The starting design was a 65-residue minibinder that laid two helices and an N-terminal loop against a mostly helical face of the ribonuclease VapC. All structures and binding effects described here were computed, and none was measured.

Target sequence: MILVDTSAWIEWLIGSPTGEKLSEHLPEQGEWLVPTMVQLELAKWLTREVGEDKADQVIAFTQVCHVVPLDTEIALAAAESCREHKLATADAIIFATARAQGAMLLTCDAHFEGLPGVTLIEKIRA

Starting binder: RNLSKEERKELAERIDALIDELLAKVEQLRREADTSPEARKELERYSIGEPMLMKVLEKMERERQ

Backbone model:
Amino acid sequence: MILVDTSAWIEWLIGSPTGEKLSEHLPEQGEWLVPTMVQLELAKWLTREVGEDKADQVIAFTQVCHVVPLDTEIALAAAESCREHKLATADAIIFATARAQGAMLLTCDAHFEGLPGVTLIEKIRA
Amino acid sequence: RNLSKEERKELAERIDALIDELLAKVEQLRREADTSPEARKELERYSIGEPMLMKVLEKMERERQ
């Protein structure tokens, strides 16, 4: 199981050099974890950049993956991760979701560097 | 991340391609569902409790016709 965070989703969707590199790590949809926090962030970004219809289409694609809602267990683990790892709330929820699912976290966000179970794909500078 | 006008156009096209692939996969699963337990199980996973997915898929199928 692989959790792809919002930063990695964005690079993959835009087809950047970083997105091409991380595509080698992408799982089949049945092994692809999608937290509802990532759906929230994608929906906001996509609606802004390409409109609500395209955002709805990407969210529909995420629905064939394994969607993980924010529940009480994850919320409380995320609160602890905020303190322990100095993560912002959204990042803490994403990290706690990966830990609760025993999943590898695939990210382009350096805030996760050095944390357990994280694969960081460094952004390729243009 | 702020995108240029050209990058937005390319993103929209990539999303179109992604959804075309998803629709082709769903169509294949529907054809196989009567004879493949694996295809039936995967198709049921798509359908259960995912009303937004069903709305988008139905809309895209109508537009193909």

Target residues are always labelled as such, and all others belong to the binder. The loop and the start of helix 1 gathered around target Trp45 and Glu49, while the rest of that helix ran past target Lys54, Phe61 and Val64. Helix 2 returned from target Val64 toward the acidic target residues Asp56 and Asp53. Each variant was compared with its parent, the best design up to that point.

The first variant combined p.Arg1Met, p.Lys59Arg and p.Met60Glu, and predicted binding improved. Met1 gave up a salt bridge to target Glu11 but settled against target Ile10 and Ile14, keeping the backbone hydrogen bonds to target Trp45 and Arg48. Glu60 hydrogen-bonded to target Gln57, which methionine had only grazed, whereas Arg59 lost lysine's salt bridge to target Asp53. No single mutation could be credited, and all three were carried forward.

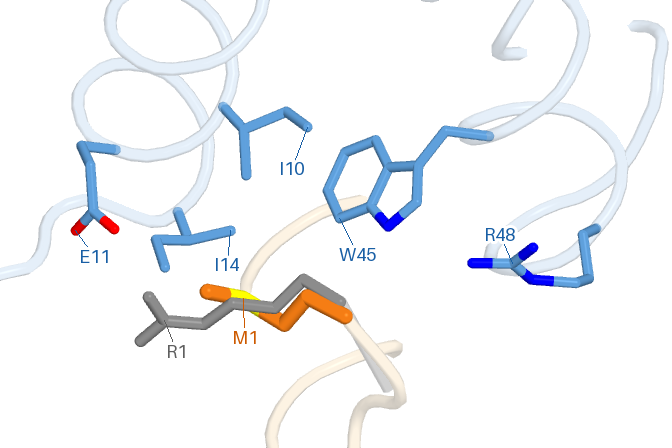
The p.Arg1Met site, with the old side chain gray, the new one orange, and target Ile10, Glu11, Ile14, Trp45 and Arg48 blue. Throughout, dashed lines are the polar contacts of just the one model drawn; the text counts only contacts that most of the models share.

With p.Leu22Met, predicted binding was essentially unchanged. Both side chains reached from helix 1 to target Phe61 and Val64, suggesting that this hydrophobic patch accepted either shape. The parent was kept.

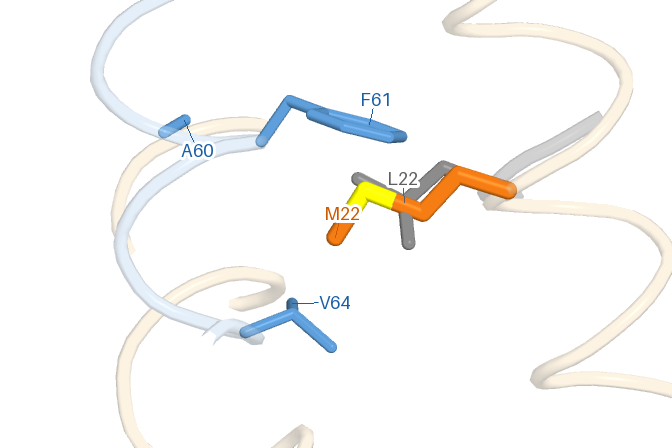
The p.Leu22Met mutation beside target Ala60, Phe61 and Val64.

In helix 2, p.Gly49Ala and p.Val56Ala together were predicted to stabilize the complex. Ala49 met target Gln63, where glycine had made no lasting contact, and Ala56 rested on target Asp56 instead of target Gln57 and Ala60. Alanine favors a helix more than glycine or valine does, which may have contributed. This variant became the parent.

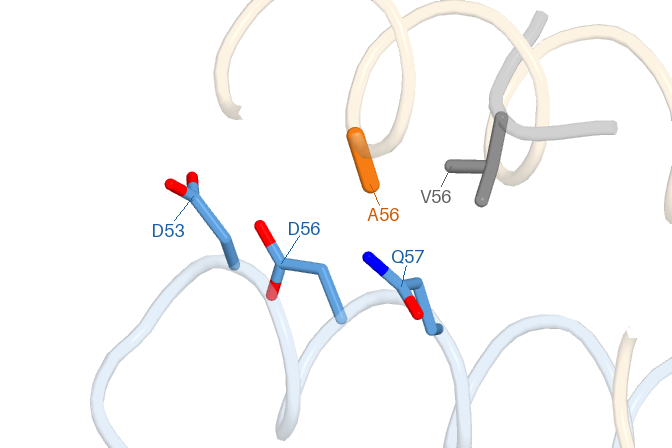
The p.Val56Ala site near target Asp53, Asp56 and Gln57, with the old binder overlaid on the new pose.

Combining p.Met1Ala, p.Leu11Arg and p.Leu22Ile sharply reduced predicted binding. The binder could not be placed reliably, so its new contacts were unknown. Leu11 had nestled among target Leu13, Trp45 and Val50, plausibly a poor place for a charge, although shortening Met1 or reshaping residue 22 could also have mattered.

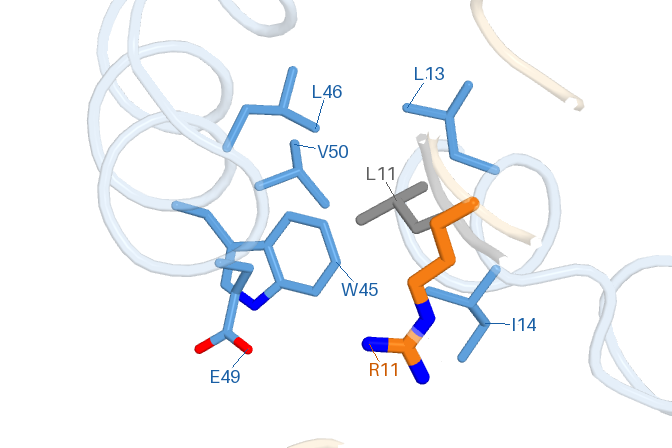
The p.Leu11Arg site with target Leu13, Trp45 and Val50.

The variant carrying p.Ala56Tyr and p.Glu60Thr was far inferior by the score. Tyr56 kept contact with target Asp56 and added target Ala60. Thr60 still hydrogen-bonded to target Gln57 but lacked the salt bridge to target Lys54 that Glu60 made in this parent. The missing charge or the added bulk may have been responsible.

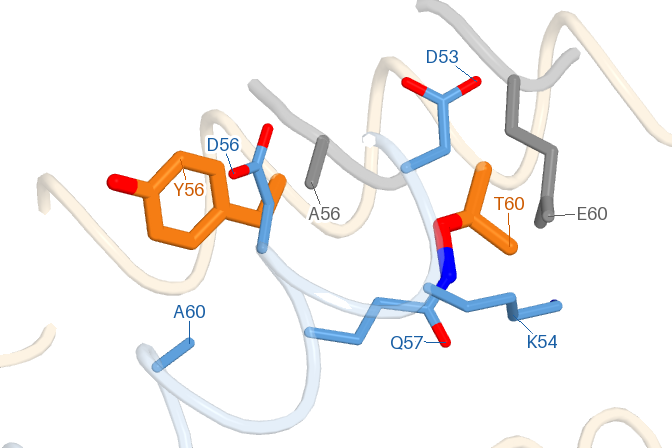
Mutations p.Ala56Tyr and p.Glu60Thr with target Lys54, Asp56, Gln57 and Ala60.

Pairing p.Leu18Ile with p.Glu60Thr was predicted to destabilize the complex greatly. Ile18 touched target Trp12 and Phe61 just as leucine had, while Thr60 again gave up the salt bridge to target Lys54. The repeat cast suspicion on threonine, though both new residues were beta-branched, a shape less suited to helices.

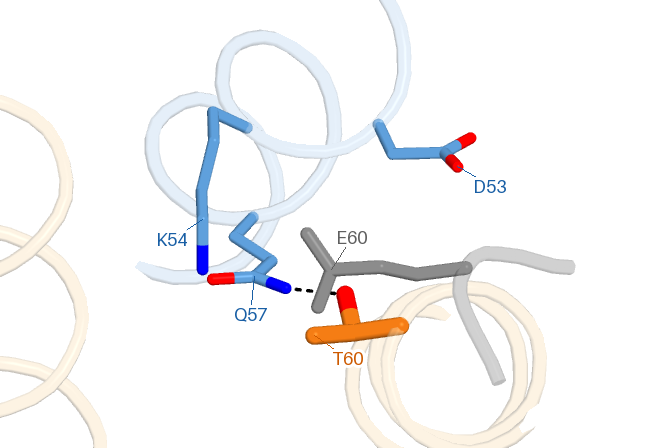
The p.Glu60Thr mutation beside target Asp53, Lys54 and Gln57.

On its own, p.Met52Arg in helix 2 improved predicted binding. Arginine preserved methionine's packing against target Asp56, Ile59 and Ala60, and added a salt bridge to target Asp56 and a hydrogen bond to target Gln63. Its long aliphatic stem apparently stood in for methionine while its charged tip satisfied the polar neighbors. The mutation was carried forward.

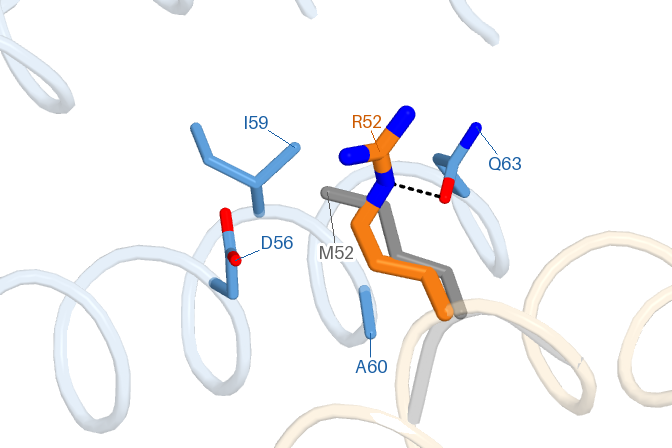
The p.Met52Arg mutation among target Asp56, Ile59, Ala60 and Gln63.

Two turns along the helix, p.Arg59Tyr greatly reduced predicted binding. In this parent, Arg59 formed salt bridges with target Asp53 and Asp56, whereas tyrosine merely leaned on target Asp53. A neutral ring seemed a poor substitute for a positive charge over this acidic patch.

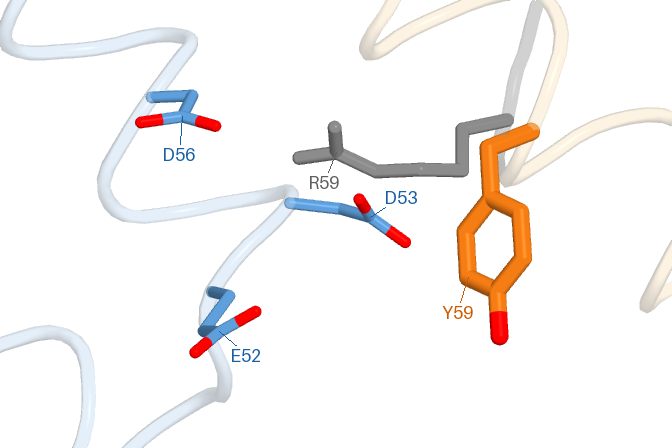
The p.Arg59Tyr site with target Glu52, Asp53 and Asp56.

Together, p.Ala12Leu, p.Arg52Phe and p.Leu57Glu were far inferior by the score. Leu12 packed against target Val50 and Lys54, which alanine had hardly reached. However, Phe52 could not reproduce arginine's bonds to target Asp56 and Gln63, and Glu57 lost leucine's contact with target Gln57. The losses on helix 2 probably outweighed any gain on helix 1.

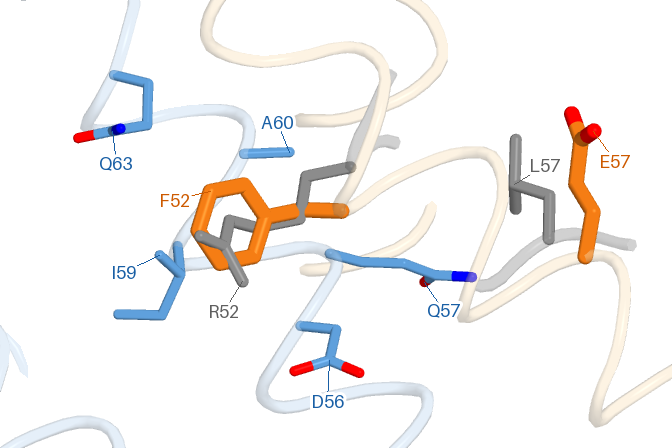
Mutations p.Arg52Phe and p.Leu57Glu near target Asp56, Gln57 and Gln63.

Predicted binding fell steeply only when compared with the parent's, in the variant below.

Introducing p.Tyr46Trp, p.Leu53Gln and p.Glu60Phe was predicted to destabilize the complex severely. Trp46 stayed on target Val64 but lost tyrosine's hydrogen bond to target Gln29. Gln53 left target Gln57 and brought a polar group against target Ile59, Ala60 and Gln63. Phe60 touched target Gln57 without glutamate's hydrogen bond or salt bridge. Any of these could have contributed.

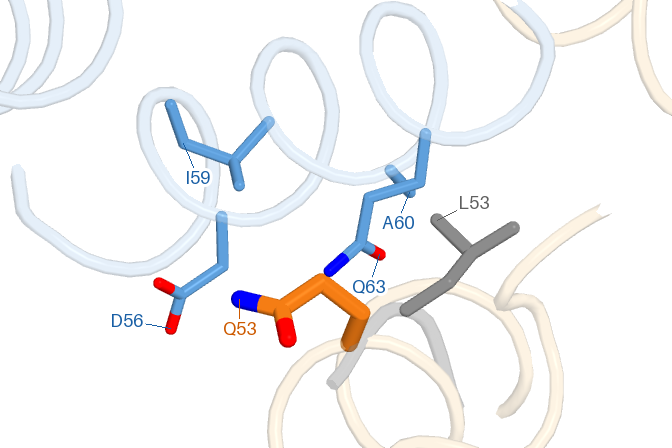
The p.Leu53Gln site near target Ile59, Ala60 and Gln63, with the old binder overlaid on the new pose.

With p.Arg8Asp, p.Ala12Leu and p.Leu53Pro, predicted binding was greatly reduced, and no trustworthy arrangement of the complex emerged. Arg8 had formed a salt bridge with target Glu49, which aspartate would be expected to repel. Proline may also have distorted helix 2 where Leu53 had rested on target Gln57 and Ala60.

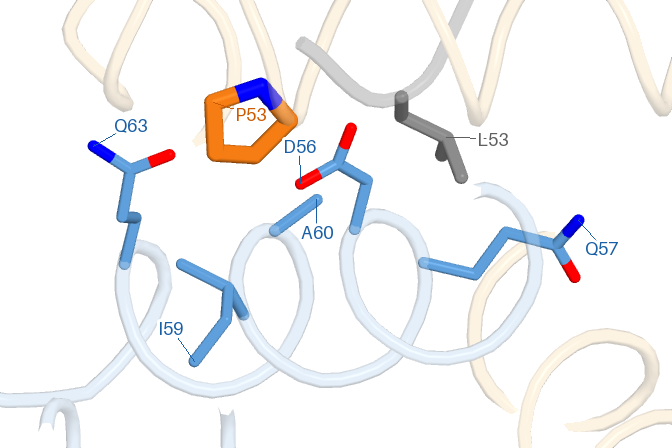
The p.Leu53Pro site near target Gln57 and Ala60, with the variant overlaid on the parent's pose.

The reversions p.Arg52Met and p.Glu60Met gave a variant far inferior by the score. Met52 still packed against target Ile59 and Ala60, but Met60 only brushed target Gln57, and the salt bridges to target Asp56 and Lys54 disappeared. Hydrophobic contact alone appeared insufficient along this charged stretch.

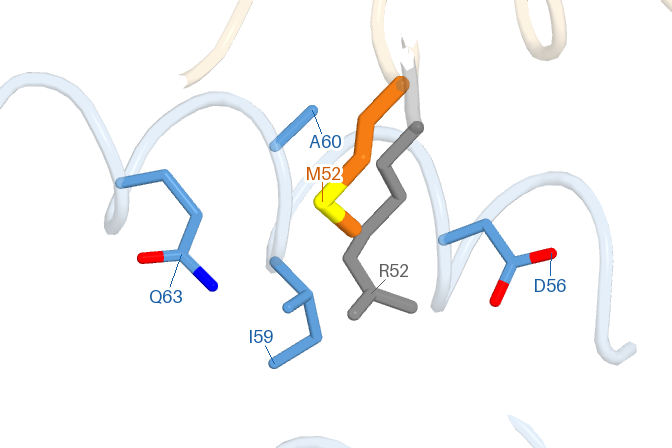
The p.Arg52Met mutation beside target Asp56, Ile59, Ala60 and Gln63.

When p.Arg52Met came with p.Ala56Ile, predicted binding was again sharply reduced. Of arginine's partners, Met52 retained only target Ala60. Ile56 added target Gln57 to alanine's contact with target Asp56, but this did not compensate, and its bulk may have been a further burden.

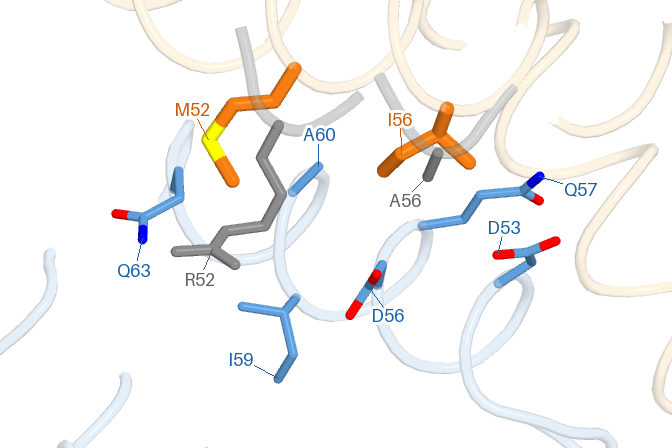
Mutations p.Arg52Met and p.Ala56Ile with target Asp56, Gln57 and Ala60.

The combination of p.Leu3Ala, p.Tyr46Phe and p.Arg52Lys was predicted to destabilize the complex strongly. Ala3 lost leucine's hold on target Ile14, Trp45 and Glu49, and Phe46 lacked the hydroxyl that had bonded to target Gln29. Lys52 kept the salt bridge to target Asp56 but no longer reached target Ile59, Ala60 or Gln63. Preserving that charge was thus not enough to protect this variant.

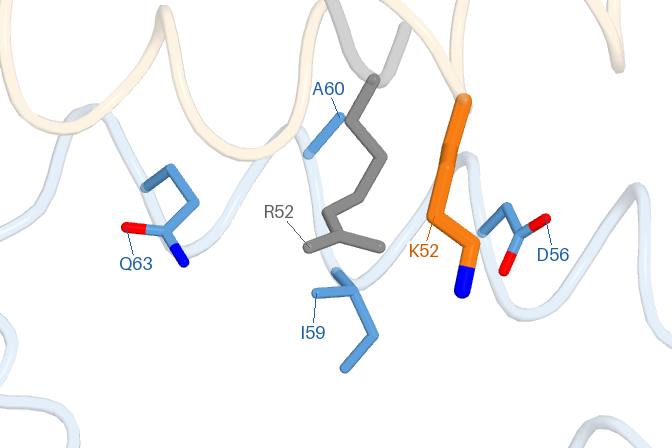
The p.Arg52Lys site with target Asp56, Ile59, Ala60 and Gln63.

A variant bearing p.Asn2Asp, p.Leu11Trp and p.Tyr46Met was far inferior by the score. Its position on the target was too uncertain for contacts to be assigned. Tryptophan may have been too large for the space Leu11 occupied among target Leu13, Trp45 and Val50, but the other mutations could not be excluded.

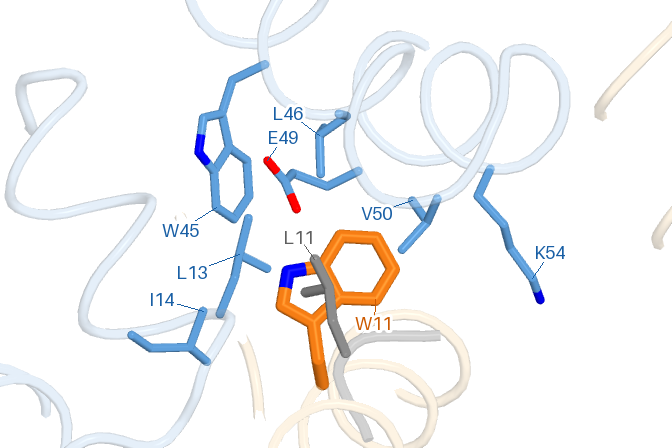
The p.Leu11Trp site with target Leu13, Trp45 and Val50.

Mutations p.Asp16Ser, p.Leu22Met and p.Glu63Asn left predicted binding about the same. Ser16 replaced a salt bridge to target Lys54 with a hydrogen bond, and Met22 kept target Phe61 but lost target Val64. Asn63 hydrogen-bonded to target Asp53, where glutamate had brought like charges together. Small gains and losses may have cancelled, and the parent was retained.

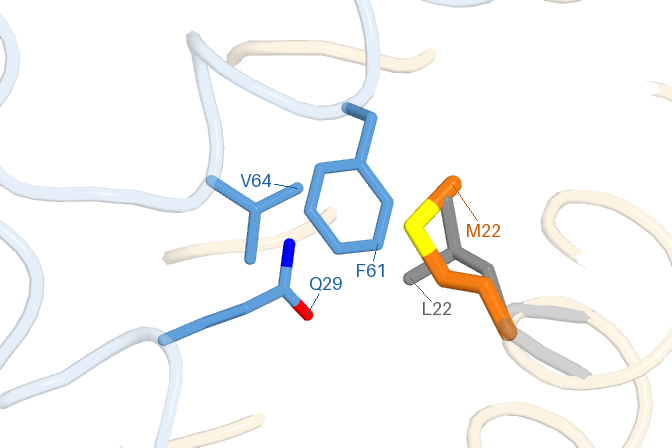
The p.Leu22Met mutation near target Gln29, Phe61 and Val64.

The pair p.Asn2Lys and p.Glu42Leu proved superior by the score. Lys2, like asparagine, only skimmed target Arg48 and Glu49, and Leu42 just reached target Gly30 and Val64, where glutamate had no stable contact. Nearby, Arg45 gained packing against target Val64 and Cys65. These contacts did not clearly explain the result, though a more positive binder may have suited the site's acidic residues. Both mutations were carried forward.

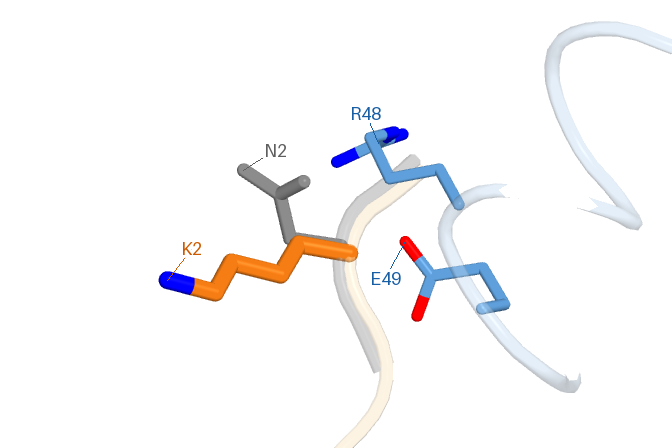
The p.Asn2Lys mutation beside target Arg48 and Glu49.

With p.Met1Ile, p.Leu18Glu and p.Glu60Asn, predicted binding was reduced. Ile1 lost contact with target Ile14 and the backbone hydrogen bond to target Arg48. Glu18 placed a charge against target Trp12 and let go of target Phe61, while Asn60 lost the bonds to target Lys54 and Gln57. The cost may have been shared among the three sites.

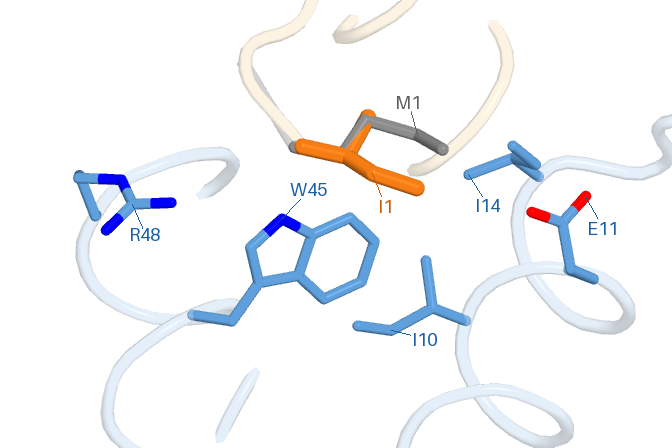
The p.Met1Ile site with target Ile10, Ile14, Trp45 and Arg48.

Combining p.Ile15Gln and p.Arg52Lys was predicted to destabilize the complex greatly. Gln15 kept isoleucine's packing against target Lys54 and Val58 and added a hydrogen bond to the backbone of target Lys54. Lys52 touched only target Asp56, this time without a salt bridge, and distant Met1 lost its packing on target Ile10 and Ile14. The disturbance seemed to extend beyond the mutated sites, and the parent stood.

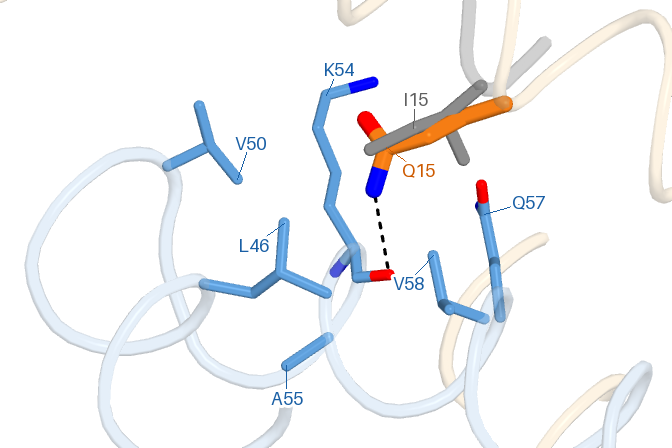
The p.Ile15Gln mutation near target Lys54, Gln57 and Val58.

The best design overall carried p.Arg1Met, p.Asn2Lys, p.Glu42Leu, p.Gly49Ala, p.Met52Arg, p.Val56Ala, p.Lys59Arg and p.Met60Glu. Its predicted binding was greatly improved over the start, and its interface was modelled with confidence.

Final binder: MKLSKEERKELAERIDALIDELLAKVEQLRREADTSPEARKLLERYSIAEPRLMKALEREERERQ

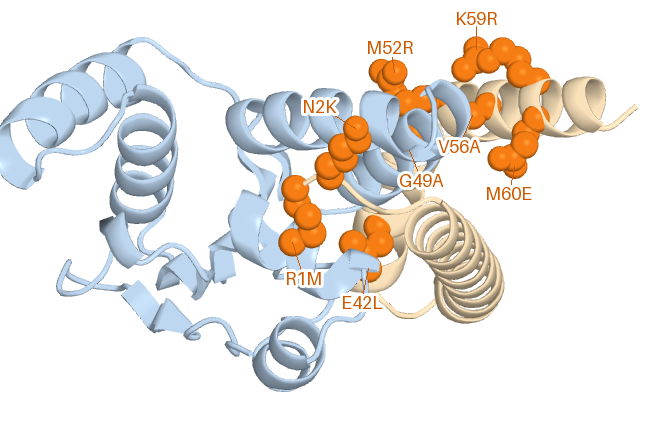
The final complex, with the target pale blue, the binder pale orange and side chains that differ from the start as orange spheres.

Against VapC, the predictions favored a hydrophobic strip along the loop and helix 1, with Met1, Leu3 and Leu11 around target Ile14 and Trp45, and Ile15, Leu18 and Leu22 over target Val58 and Phe61. Methionine also served at position 22, and Arg8 flanked the strip by pairing with target Glu49. On helix 2, single mutations gave the clearest support for arginine at positions 52 and 59, facing the patch formed by target Asp53 and Asp56. Grouped mutations pointed to glutamate at 60 for target Lys54 and Gln57, alanine at 49 and 56, and leucine at 53, while Arg45 and Tyr46 covered target Val64. The predictions argued against removing the helix 2 salt bridges and, less conclusively, against lysine at 52, bulk at 11 or 56, a shortened Leu3, charges within the hydrophobic strip and proline in helix 2.